Minibinder design notes: the N-terminal helix of a limonene-1,2-epoxide hydrolase domain protein

The most distinctive residue of this site is a valine close to the very start of the target chain, a greasy side chain with charged neighbours on its own helix. The target is the limonene-1,2-epoxide hydrolase domain-containing protein from Gammaproteobacteria, and the binder is a 92-residue minibinder that meets it with its second and third helices. All structures and outcomes in this document are computational predictions, not measurements.

Target sequence: MKVVMEAKVREFLRLFHEVDIDFERVASFLSADARYQAHVPGVEALVGRETIRAELQRQLQLYGQCDFRIINLAFNDHQLFAERRDYVTQNGVRVEVRVNAIFEFNDAAEIINWREYWDMGSVQQQLGISSREMSGYMEQA
Starting design: SKKKKKEAYEIVDQMEDLLSLIAKAKNPKEKLKYIMEIEDLLEEFFEVMDGVDPKLESYVVDILVEIVISDDPEEIKKLGDMVVNALIKHIQ

Here is the predicted structure of the unmutated complex.
Amino acid sequence: MKVVMEAKVREFLRLFHEVDIDFERVASFLSADARYQAHVPGVEALVGRETIRAELQRQLQLYGQCDFRIINLAFNDHQLFAERRDYVTQNGVRVEVRVNAIFEFNDAAEIINWREYWDMGSVQQQLGISSREMSGYMEQA
Amino acid sequence: SKKKKKEAYEIVDQMEDLLSLIAKAKNPKEKLKYIMEIEDLLEEFFEVMDGVDPKLESYVVDILVEIVISDDPEEIKKLGDMVVNALIKHIQ
Repeated sequence: MKVVMEAKVREFLRLFHEVDIDFERVASFLSADARYQAHVPGVEALVGRETIRAELQRQLQLYGQCDFRIINLAFNDHQLFAERRDYVTQNGVRVEVRVNAIFEFNDAAEIINWREYWDMGSVQQQLGISSREMSGYMEQA
Repeated sequence: SKKKKKEAYEIVDQMEDLLSLIAKAKNPKEKLKYIMEIEDLLEEFFEVMDGVDPKLESYVVDILVEIVISDDPEEIKKLGDMVVNALIKHIQ
């Protein structure tokens, strides 16, 4: 299942690089009851394919073209661990985010759990904003 | 041994048949099923060849990932030929 998980994650992440992101196709990688946690531990997990699709669309509407670079991959049975170096533009500032993400899959090769670990303080510092402003950016609709 | 080499060639022939089916697959679920069968055959191949060659395994896995992503039957055939050729070269 390693080949299938790797292929799915690489294509999933590639979709975010498109100028006009196809959020329906992004959502099609998720199971109906998938869980997404944008930041561990500080952000609550969202549950449900459509809830996640809507949140991704909201988050990414204000960003420039994303550049997600996989550095290393590791695998368990139905889990893929991806170390990434991500670049996003936020408020006119190009931000580098060092991310570890975990993707869990069902037997149908759908993502059932997706959670991301990264340093919020590092992002805040690059943006030059207060902790209060940073918390505001992390609020989900 | 000659017996192990013959067995290795038979495993590669089965992989080649599955790669041909992938190029003709009607839906993504069939494609993923065939890729999982190829992963199992690759494990058998390395058992017959007395262990995993990490560079060969990495090369083949990278190509199989590209095959999963591709929607182009001609690209899939070309990538499949690269897998088969690399495995045959390893046997020789």

The valine is Val3 of the target. Around it lie Met1, Lys2, Val4, Glu6, Ala7 and Lys8, with Arg10, Glu11 and Arg25 further out. In the starting design, helix 2 of the binder placed Leu32 against Val4, Ile35 against Val3 and Val4, and Met36 against Met1. Glu39 lay against Met1 and Val3, and its side chain hydrogen-bonded to the backbone of Met1, Lys2 and Val3. From helix 3, Val61 and Leu64 touched Val3, Val65 touched Val3, Glu6 and Ala7, and Val68 touched Ala7. Asp62 sat near Glu6, a pairing of like charges. Each round below compared a mutated design with the parent sequence, meaning the best design up to that point.

Round 1 tested valine 61 to histidine. This helix 3 residue had made a single nonpolar contact, with the target's Val3. The mutant scored far above the parent sequence and replaced it. His61 kept the contact with Val3, added one with Lys2, and formed a hydrogen bond with Glu6, while Glu39 lost its bond to the backbone of Met1. The likely gain was a polar partner for Glu6 that valine could not provide.

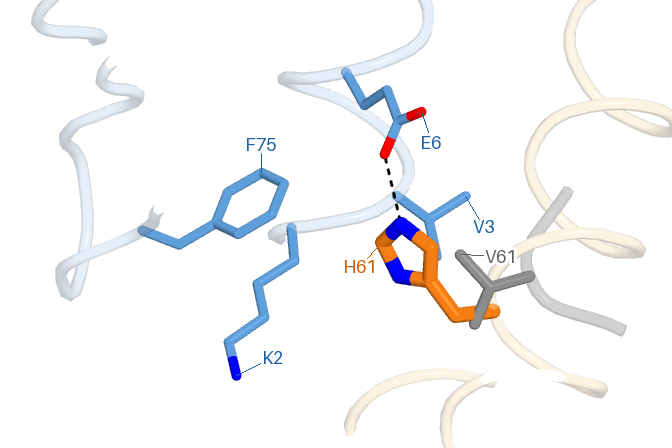
Valine 61 to histidine, with the old side chain in gray, the new one in orange, and target residues Lys2, Val3, Glu6 and Phe75 in blue. These views use one predicted model apiece and draw its polar contacts as dashes; the text follows the consensus of the predictions, so the two can differ.

Round 2 carried the mutation glutamate 39 to isoleucine. In the parent sequence, Glu39 on helix 2 touched Met1 and Val3 and hydrogen-bonded through its side chain to the backbone of Lys2 and Val3. The mutant scored far below, so glutamate stayed. Ile39 still touched Val3, but the hydrogen bonds were gone, and Ile35 lost its contacts with Val3 and Val4. Ile69 gained contacts with Ala7 and Glu11, which evidently did not make up for this. An isoleucine side chain cannot hydrogen-bond, which probably explains much of the drop.

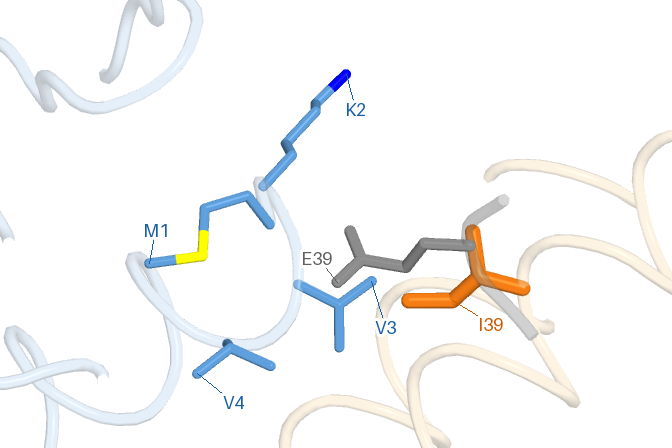
Glutamate 39 to isoleucine, shown with target residues Met1, Lys2, Val3 and Val4.

Round 3 combined two helix 3 mutations, histidine 61 to lysine and isoleucine 69 to valine. His61 had touched Lys2 and Val3 and hydrogen-bonded with Glu6; Ile69 had only grazed Ala7. The pair scored far below the parent sequence and was dropped. The model did not settle on a reliable placement for either new residue, so the contacts offer no explanation. Lysine would bring a positive charge towards the target's Lys2, which may have hurt, but the two mutations cannot be separated here.

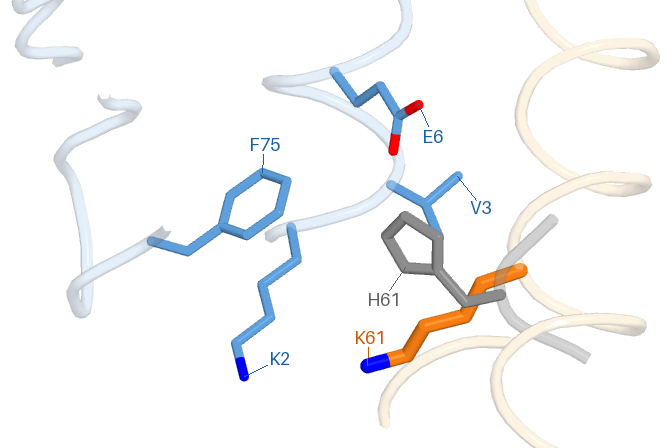
Histidine 61 to lysine, shown with target residues Lys2, Val3, Glu6 and Phe75.

Round 4 changed leucine 32 to lysine. Leu32, on helix 2, had rested against the target's Val4. The result scored far below, and leucine was retained. Lys32 still reached Val4 and its side chain even hydrogen-bonded to the backbone of Ala108, but it also came close to Lys8. Repulsion between the two positive charges is the probable cause.

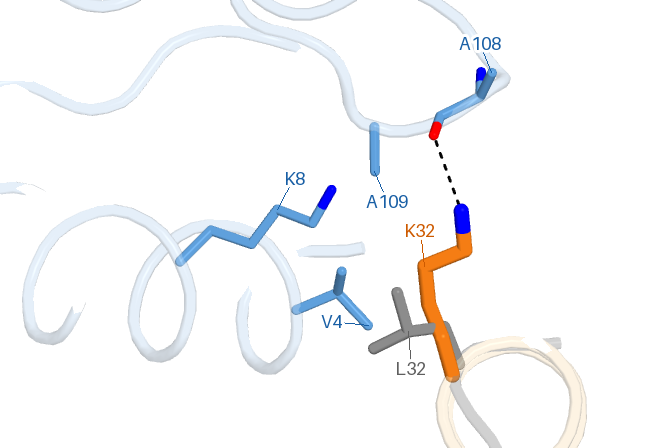
Leucine 32 to lysine, shown with target residues Val4, Lys8, Ala108 and Ala109.

Round 5 paired glutamate 39 to tyrosine with histidine 61 to phenylalanine. Between them, the old residues supplied the side-chain hydrogen bonds to the backbone of Lys2 and Val3 and the one with Glu6, along with contacts to Met1, Lys2 and Val3. The double mutant scored far below and went no further. Neither aromatic residue had a dependable modelled position. Phenylalanine cannot hydrogen-bond with Glu6, and tyrosine lacks glutamate's charge; either loss could have contributed, and the round does not say which mattered more.

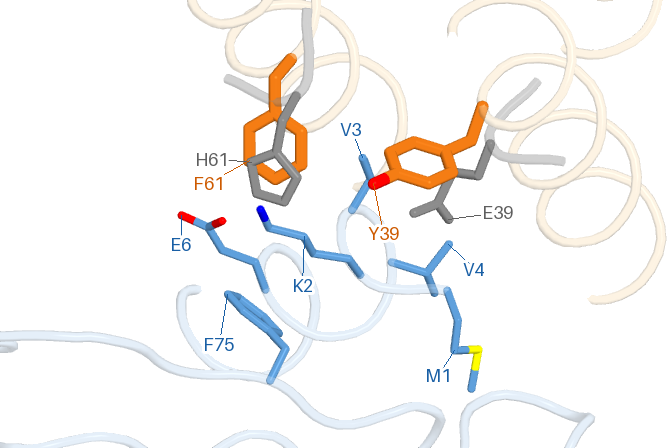
Glutamate 39 to tyrosine and histidine 61 to phenylalanine, shown with target residues Met1, Lys2, Val3, Val4, Glu6 and Phe75.

Round 6 took isoleucine 69 to leucine. Ile69 sat on helix 3 at the edge of the interface, with only a marginal touch on the target's Ala7. The mutant scored above the parent sequence and became the new parent. Leu69 made a proper contact with Ala7. The two side chains are equally greasy and equal in size, so the difference presumably came from their shape.

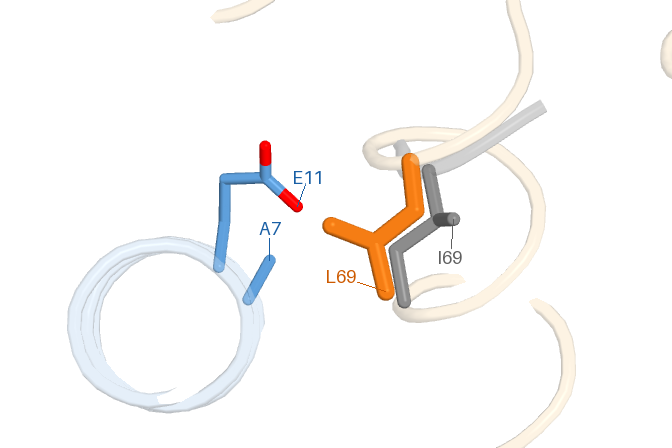
Isoleucine 69 to leucine, shown with target residues Ala7 and Glu11.

Round 7 tried methionine 36 to asparagine. Met36, on helix 2, had lain against the target's Met1. The mutant scored level with the parent sequence, and methionine was kept. Asn36 also touched Met1. Trading a long nonpolar side chain for a short polar one made little difference, which suggests that this position was not demanding about polarity.

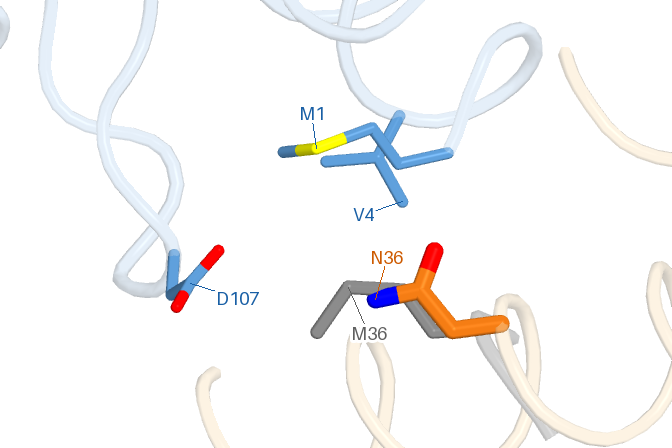
Methionine 36 to asparagine, shown with target residues Met1, Val4 and Asp107.

Round 8 joined leucine 32 to methionine, on helix 2, with valine 65 to isoleucine, on helix 3. Leu32 had touched Val4, while Val65 had touched Val3, Glu6 and Ala7. Together they scored far below, and neither was carried forward. Met32 held on to Val4, but Ile65 touched only Glu6, and Leu69 lost its contact with Ala7. Asp62 no longer sat close to Glu6, a relief of like charges that did not rescue the design. The larger isoleucine may have fitted poorly at position 65, though the methionine cannot be cleared of blame.

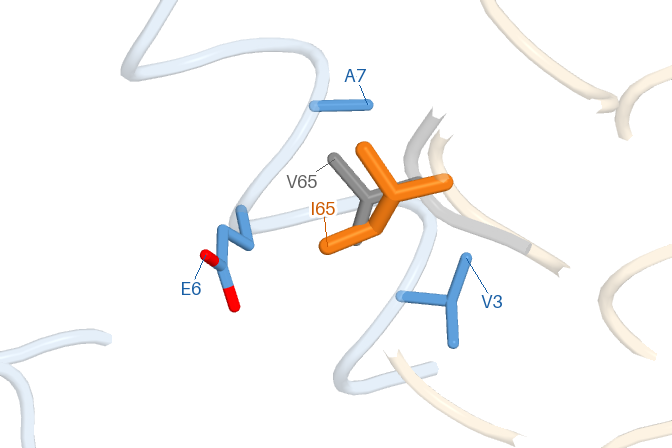
Valine 65 to isoleucine, shown with target residues Val3, Glu6 and Ala7.

Round 9 returned to glutamate 39 to isoleucine, now with Leu69 in the background. Glu39 was making the same contacts with Met1 and Val3 and the same side-chain hydrogen bonds to the backbone of Lys2 and Val3. The mutant again scored far below, and the parent sequence stood. This time Ile39 had no trustworthy placement. The repeat is consistent with a need for a hydrogen-bonding side chain here, whichever of the two residues occupied position 69.

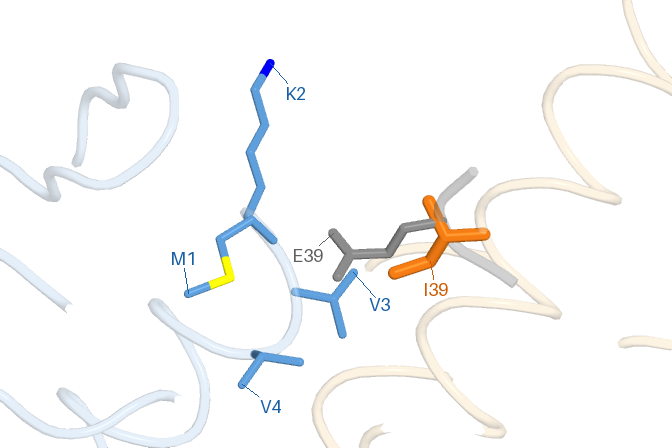
Glutamate 39 to isoleucine, shown with target residues Met1, Lys2, Val3 and Val4.

Round 10 changed leucine 69 to valine. Leu69 had been in contact with the target's Ala7. The mutant scored below the parent sequence, so leucine remained. Val69 only skimmed Ala7, as might be expected of a smaller side chain.

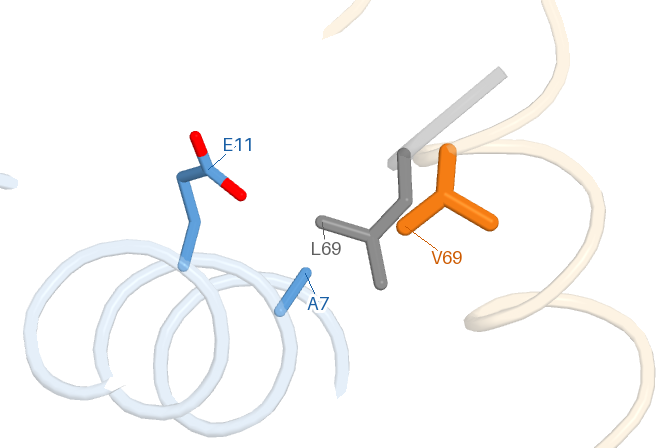
Leucine 69 to valine, shown with target residues Ala7 and Glu11.

Round 11 put glutamate 39 to glutamine together with valine 65 to threonine. Glu39 had its contacts with Met1 and Val3 and its hydrogen bonds to the backbone of Lys2 and Val3; Val65 touched Val3, Glu6 and Ala7. The pair scored far below and was set aside. Neither new residue was placed with any certainty. Glutamine is close to glutamate in size but uncharged, and threonine puts a polar group where valine had been nonpolar. Either change could be responsible.

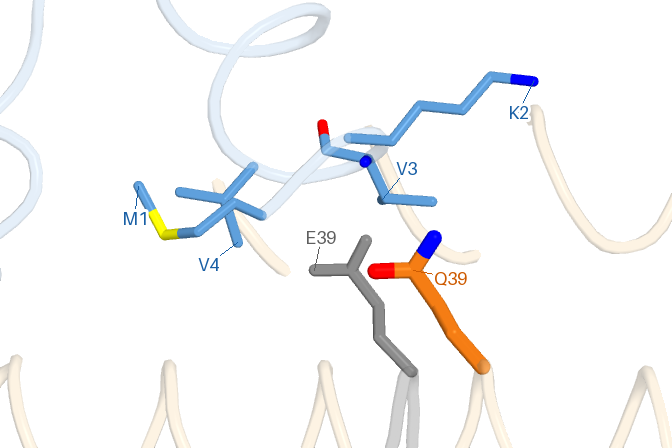
Glutamate 39 to glutamine, shown with target residues Met1, Lys2, Val3 and Val4.

Round 12 replaced glutamate 39 with lysine, on its own. The residue being removed had the same contacts as before, with Met1, Val3 and the backbone of Lys2 and Val3. The mutant scored far below, leaving the parent sequence unchanged. Lys39 had no dependable position, but introducing a positive charge near the target's Lys2 is a plausible reason.

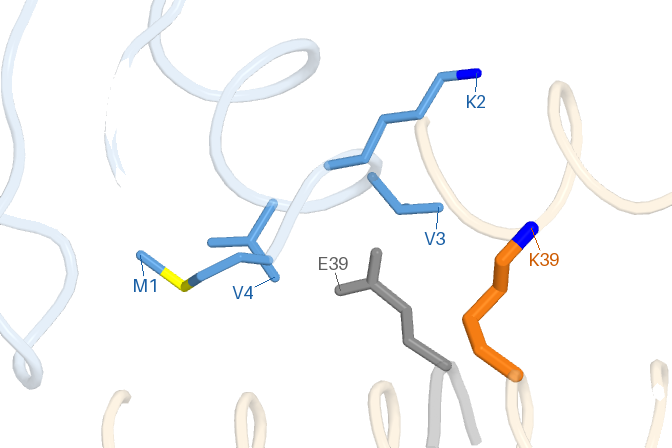
Glutamate 39 to lysine, shown with target residues Met1, Lys2, Val3 and Val4.

Round 13 swapped histidine 61 for isoleucine. His61 had touched Lys2 and Val3 and hydrogen-bonded with Glu6. The mutant scored far below, and histidine was kept. Ile61 made only faint contact with Val3 and Glu6. With no hydrogen-bonding group in its side chain, it could not replace the bond to Glu6, the likeliest reason for the loss.

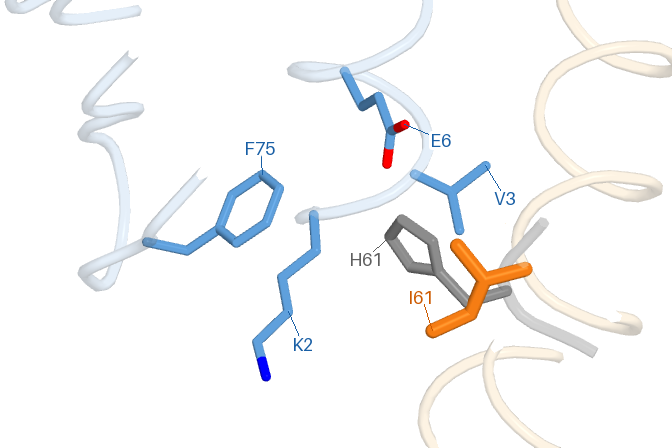
Histidine 61 to isoleucine, shown with target residues Lys2, Val3, Glu6 and Phe75.

Round 14 coupled glutamate 39 to leucine with leucine 69 to isoleucine. Glu39 still bonded to the backbone of Lys2 and Val3, and Leu69 still touched Ala7. The double mutant scored far below and was discarded. No reliable contacts could be read for either new residue. Leucine at 39 cannot hydrogen-bond through its side chain, which may account for part of the fall.

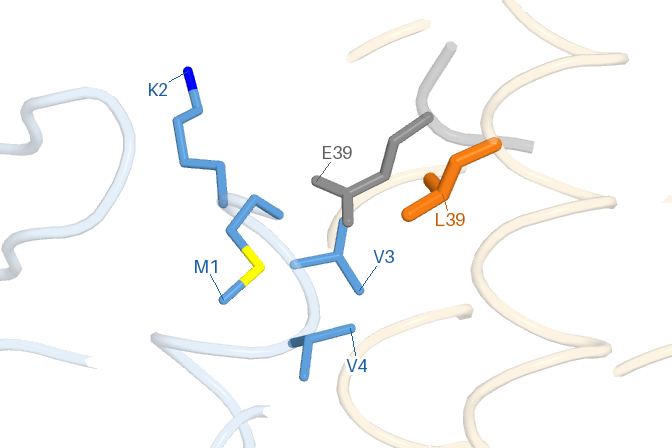
Glutamate 39 to leucine, shown with target residues Met1, Lys2, Val3 and Val4.

Round 15 brought in glutamate 39 to serine and leucine 69 to glutamine. The old residues were the same two, with the same contacts. The result scored far below, and the parent sequence held. Ser39 just reached Val3, Gln69 made slight contact with Ala7 and Arg10, and Ile35 lost Val4. Serine is polar but much shorter than glutamate, so it may simply have fallen short; the share owed to glutamine is unknown.

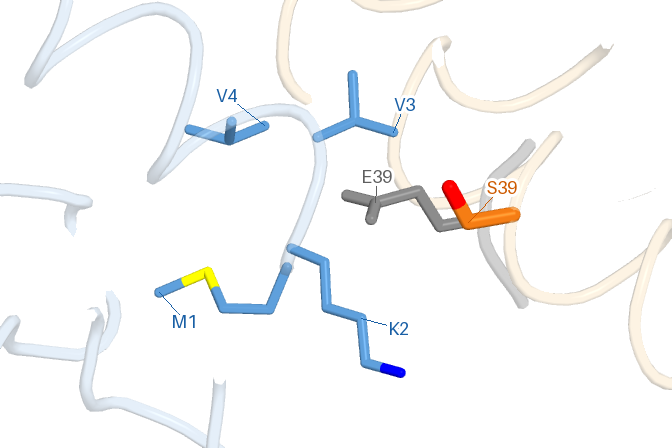
Glutamate 39 to serine, shown with target residues Met1, Lys2, Val3 and Val4.

Round 16 combined proline 28 to glutamate with leucine 32 to aspartate, both on helix 2. Pro28 had no steady contact with the target, and Leu32 touched Val4. The pair scored above the parent sequence and became the new parent. Glu28 formed salt bridges with Lys8 and Arg25, and Asp32 formed one with Lys8 while still touching Val4. Negative charges facing a positive patch are the natural explanation, though the gain cannot be divided between the two.

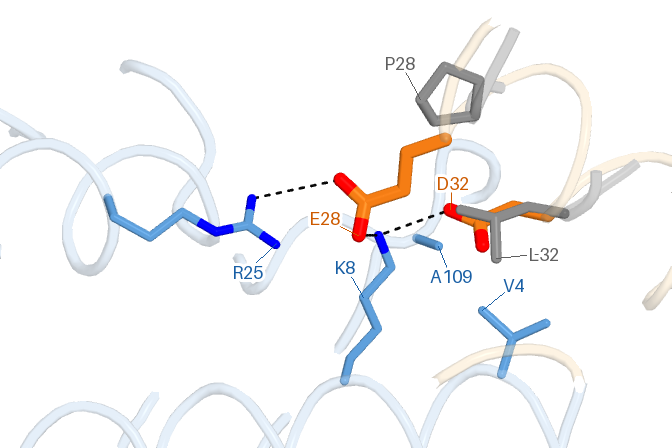
Proline 28 to glutamate and leucine 32 to aspartate, shown with target residues Val4, Lys8, Arg25 and Ala109.

Round 17 made methionine 36 into tyrosine. In the new parent sequence, Met36 touched both Met1 and Val4. The mutant scored below, and methionine stayed. Tyr36 touched the same two residues, and Glu39 even gained a side-chain hydrogen bond to the backbone of Met1, so the contacts do not explain the result. The bulkier aromatic ring may have fitted less comfortably.

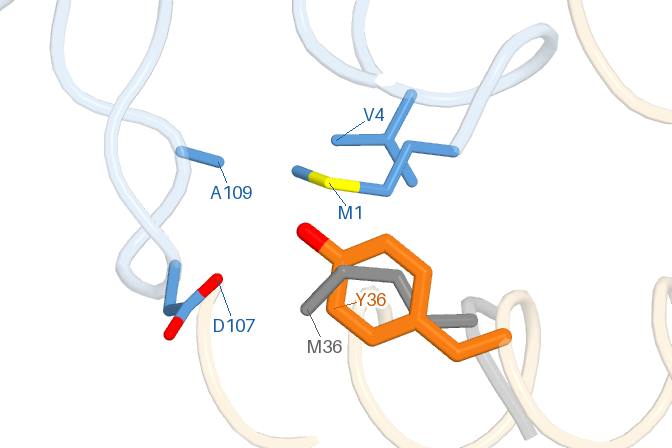
Methionine 36 to tyrosine, shown with target residues Met1, Val4, Asp107 and Ala109.

The best design overall was therefore the parent sequence of round 17, which carried glutamate 28, aspartate 32, histidine 61 and leucine 69. It scored far above the starting design, and its interface was modelled with confidence.

Final design: SKKKKKEAYEIVDQMEDLLSLIAKAKNEKEKDKYIMEIEDLLEEFFEVMDGVDPKLESYVHDILVEIVLSDDPEEIKKLGDMVVNALIKHIQ

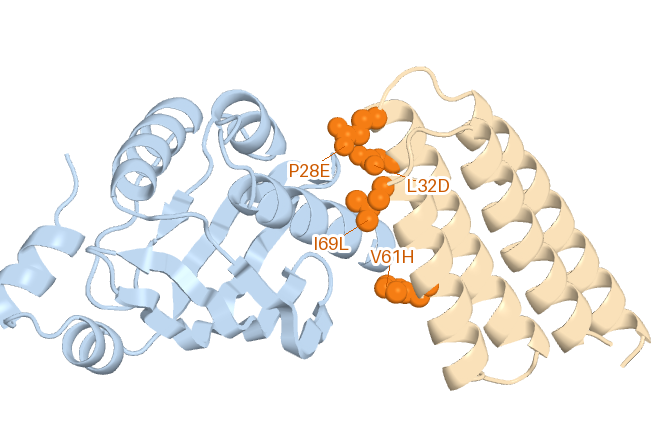
The whole final complex, with the target in pale blue, the binder in pale orange, and the side chains that differ from the start as orange spheres.

For this target, the predictions favored a binder that combined a nonpolar core over Val3, Val4 and Ala7 with well-placed polar groups around it. Position 39 was the strictest: glutamate, bonded to the backbone of Lys2 and Val3, outscored every design that replaced it. Isoleucine and lysine failed there on their own, while tyrosine, glutamine, leucine and serine were tried only alongside other mutations. Position 61 favored histidine, which could contact Lys2 and Val3 and hydrogen-bond with Glu6; valine and isoleucine were clearly poorer, and lysine and phenylalanine fared badly in pairs. Near Lys8 and Arg25, positions 28 and 32 favored acids, at least as a pair, and lysine at 32 was best avoided. Position 69 favored leucine against Ala7 over isoleucine or valine. Position 65 probably wants to remain valine, though its alternatives were never tested alone. Position 36 tolerated asparagine but not tyrosine, so a flexible, nonpolar methionine remained a reasonable choice. Asp62 stayed close to Glu6 in the final model, an unfavorable pairing of like charges that was never mutated.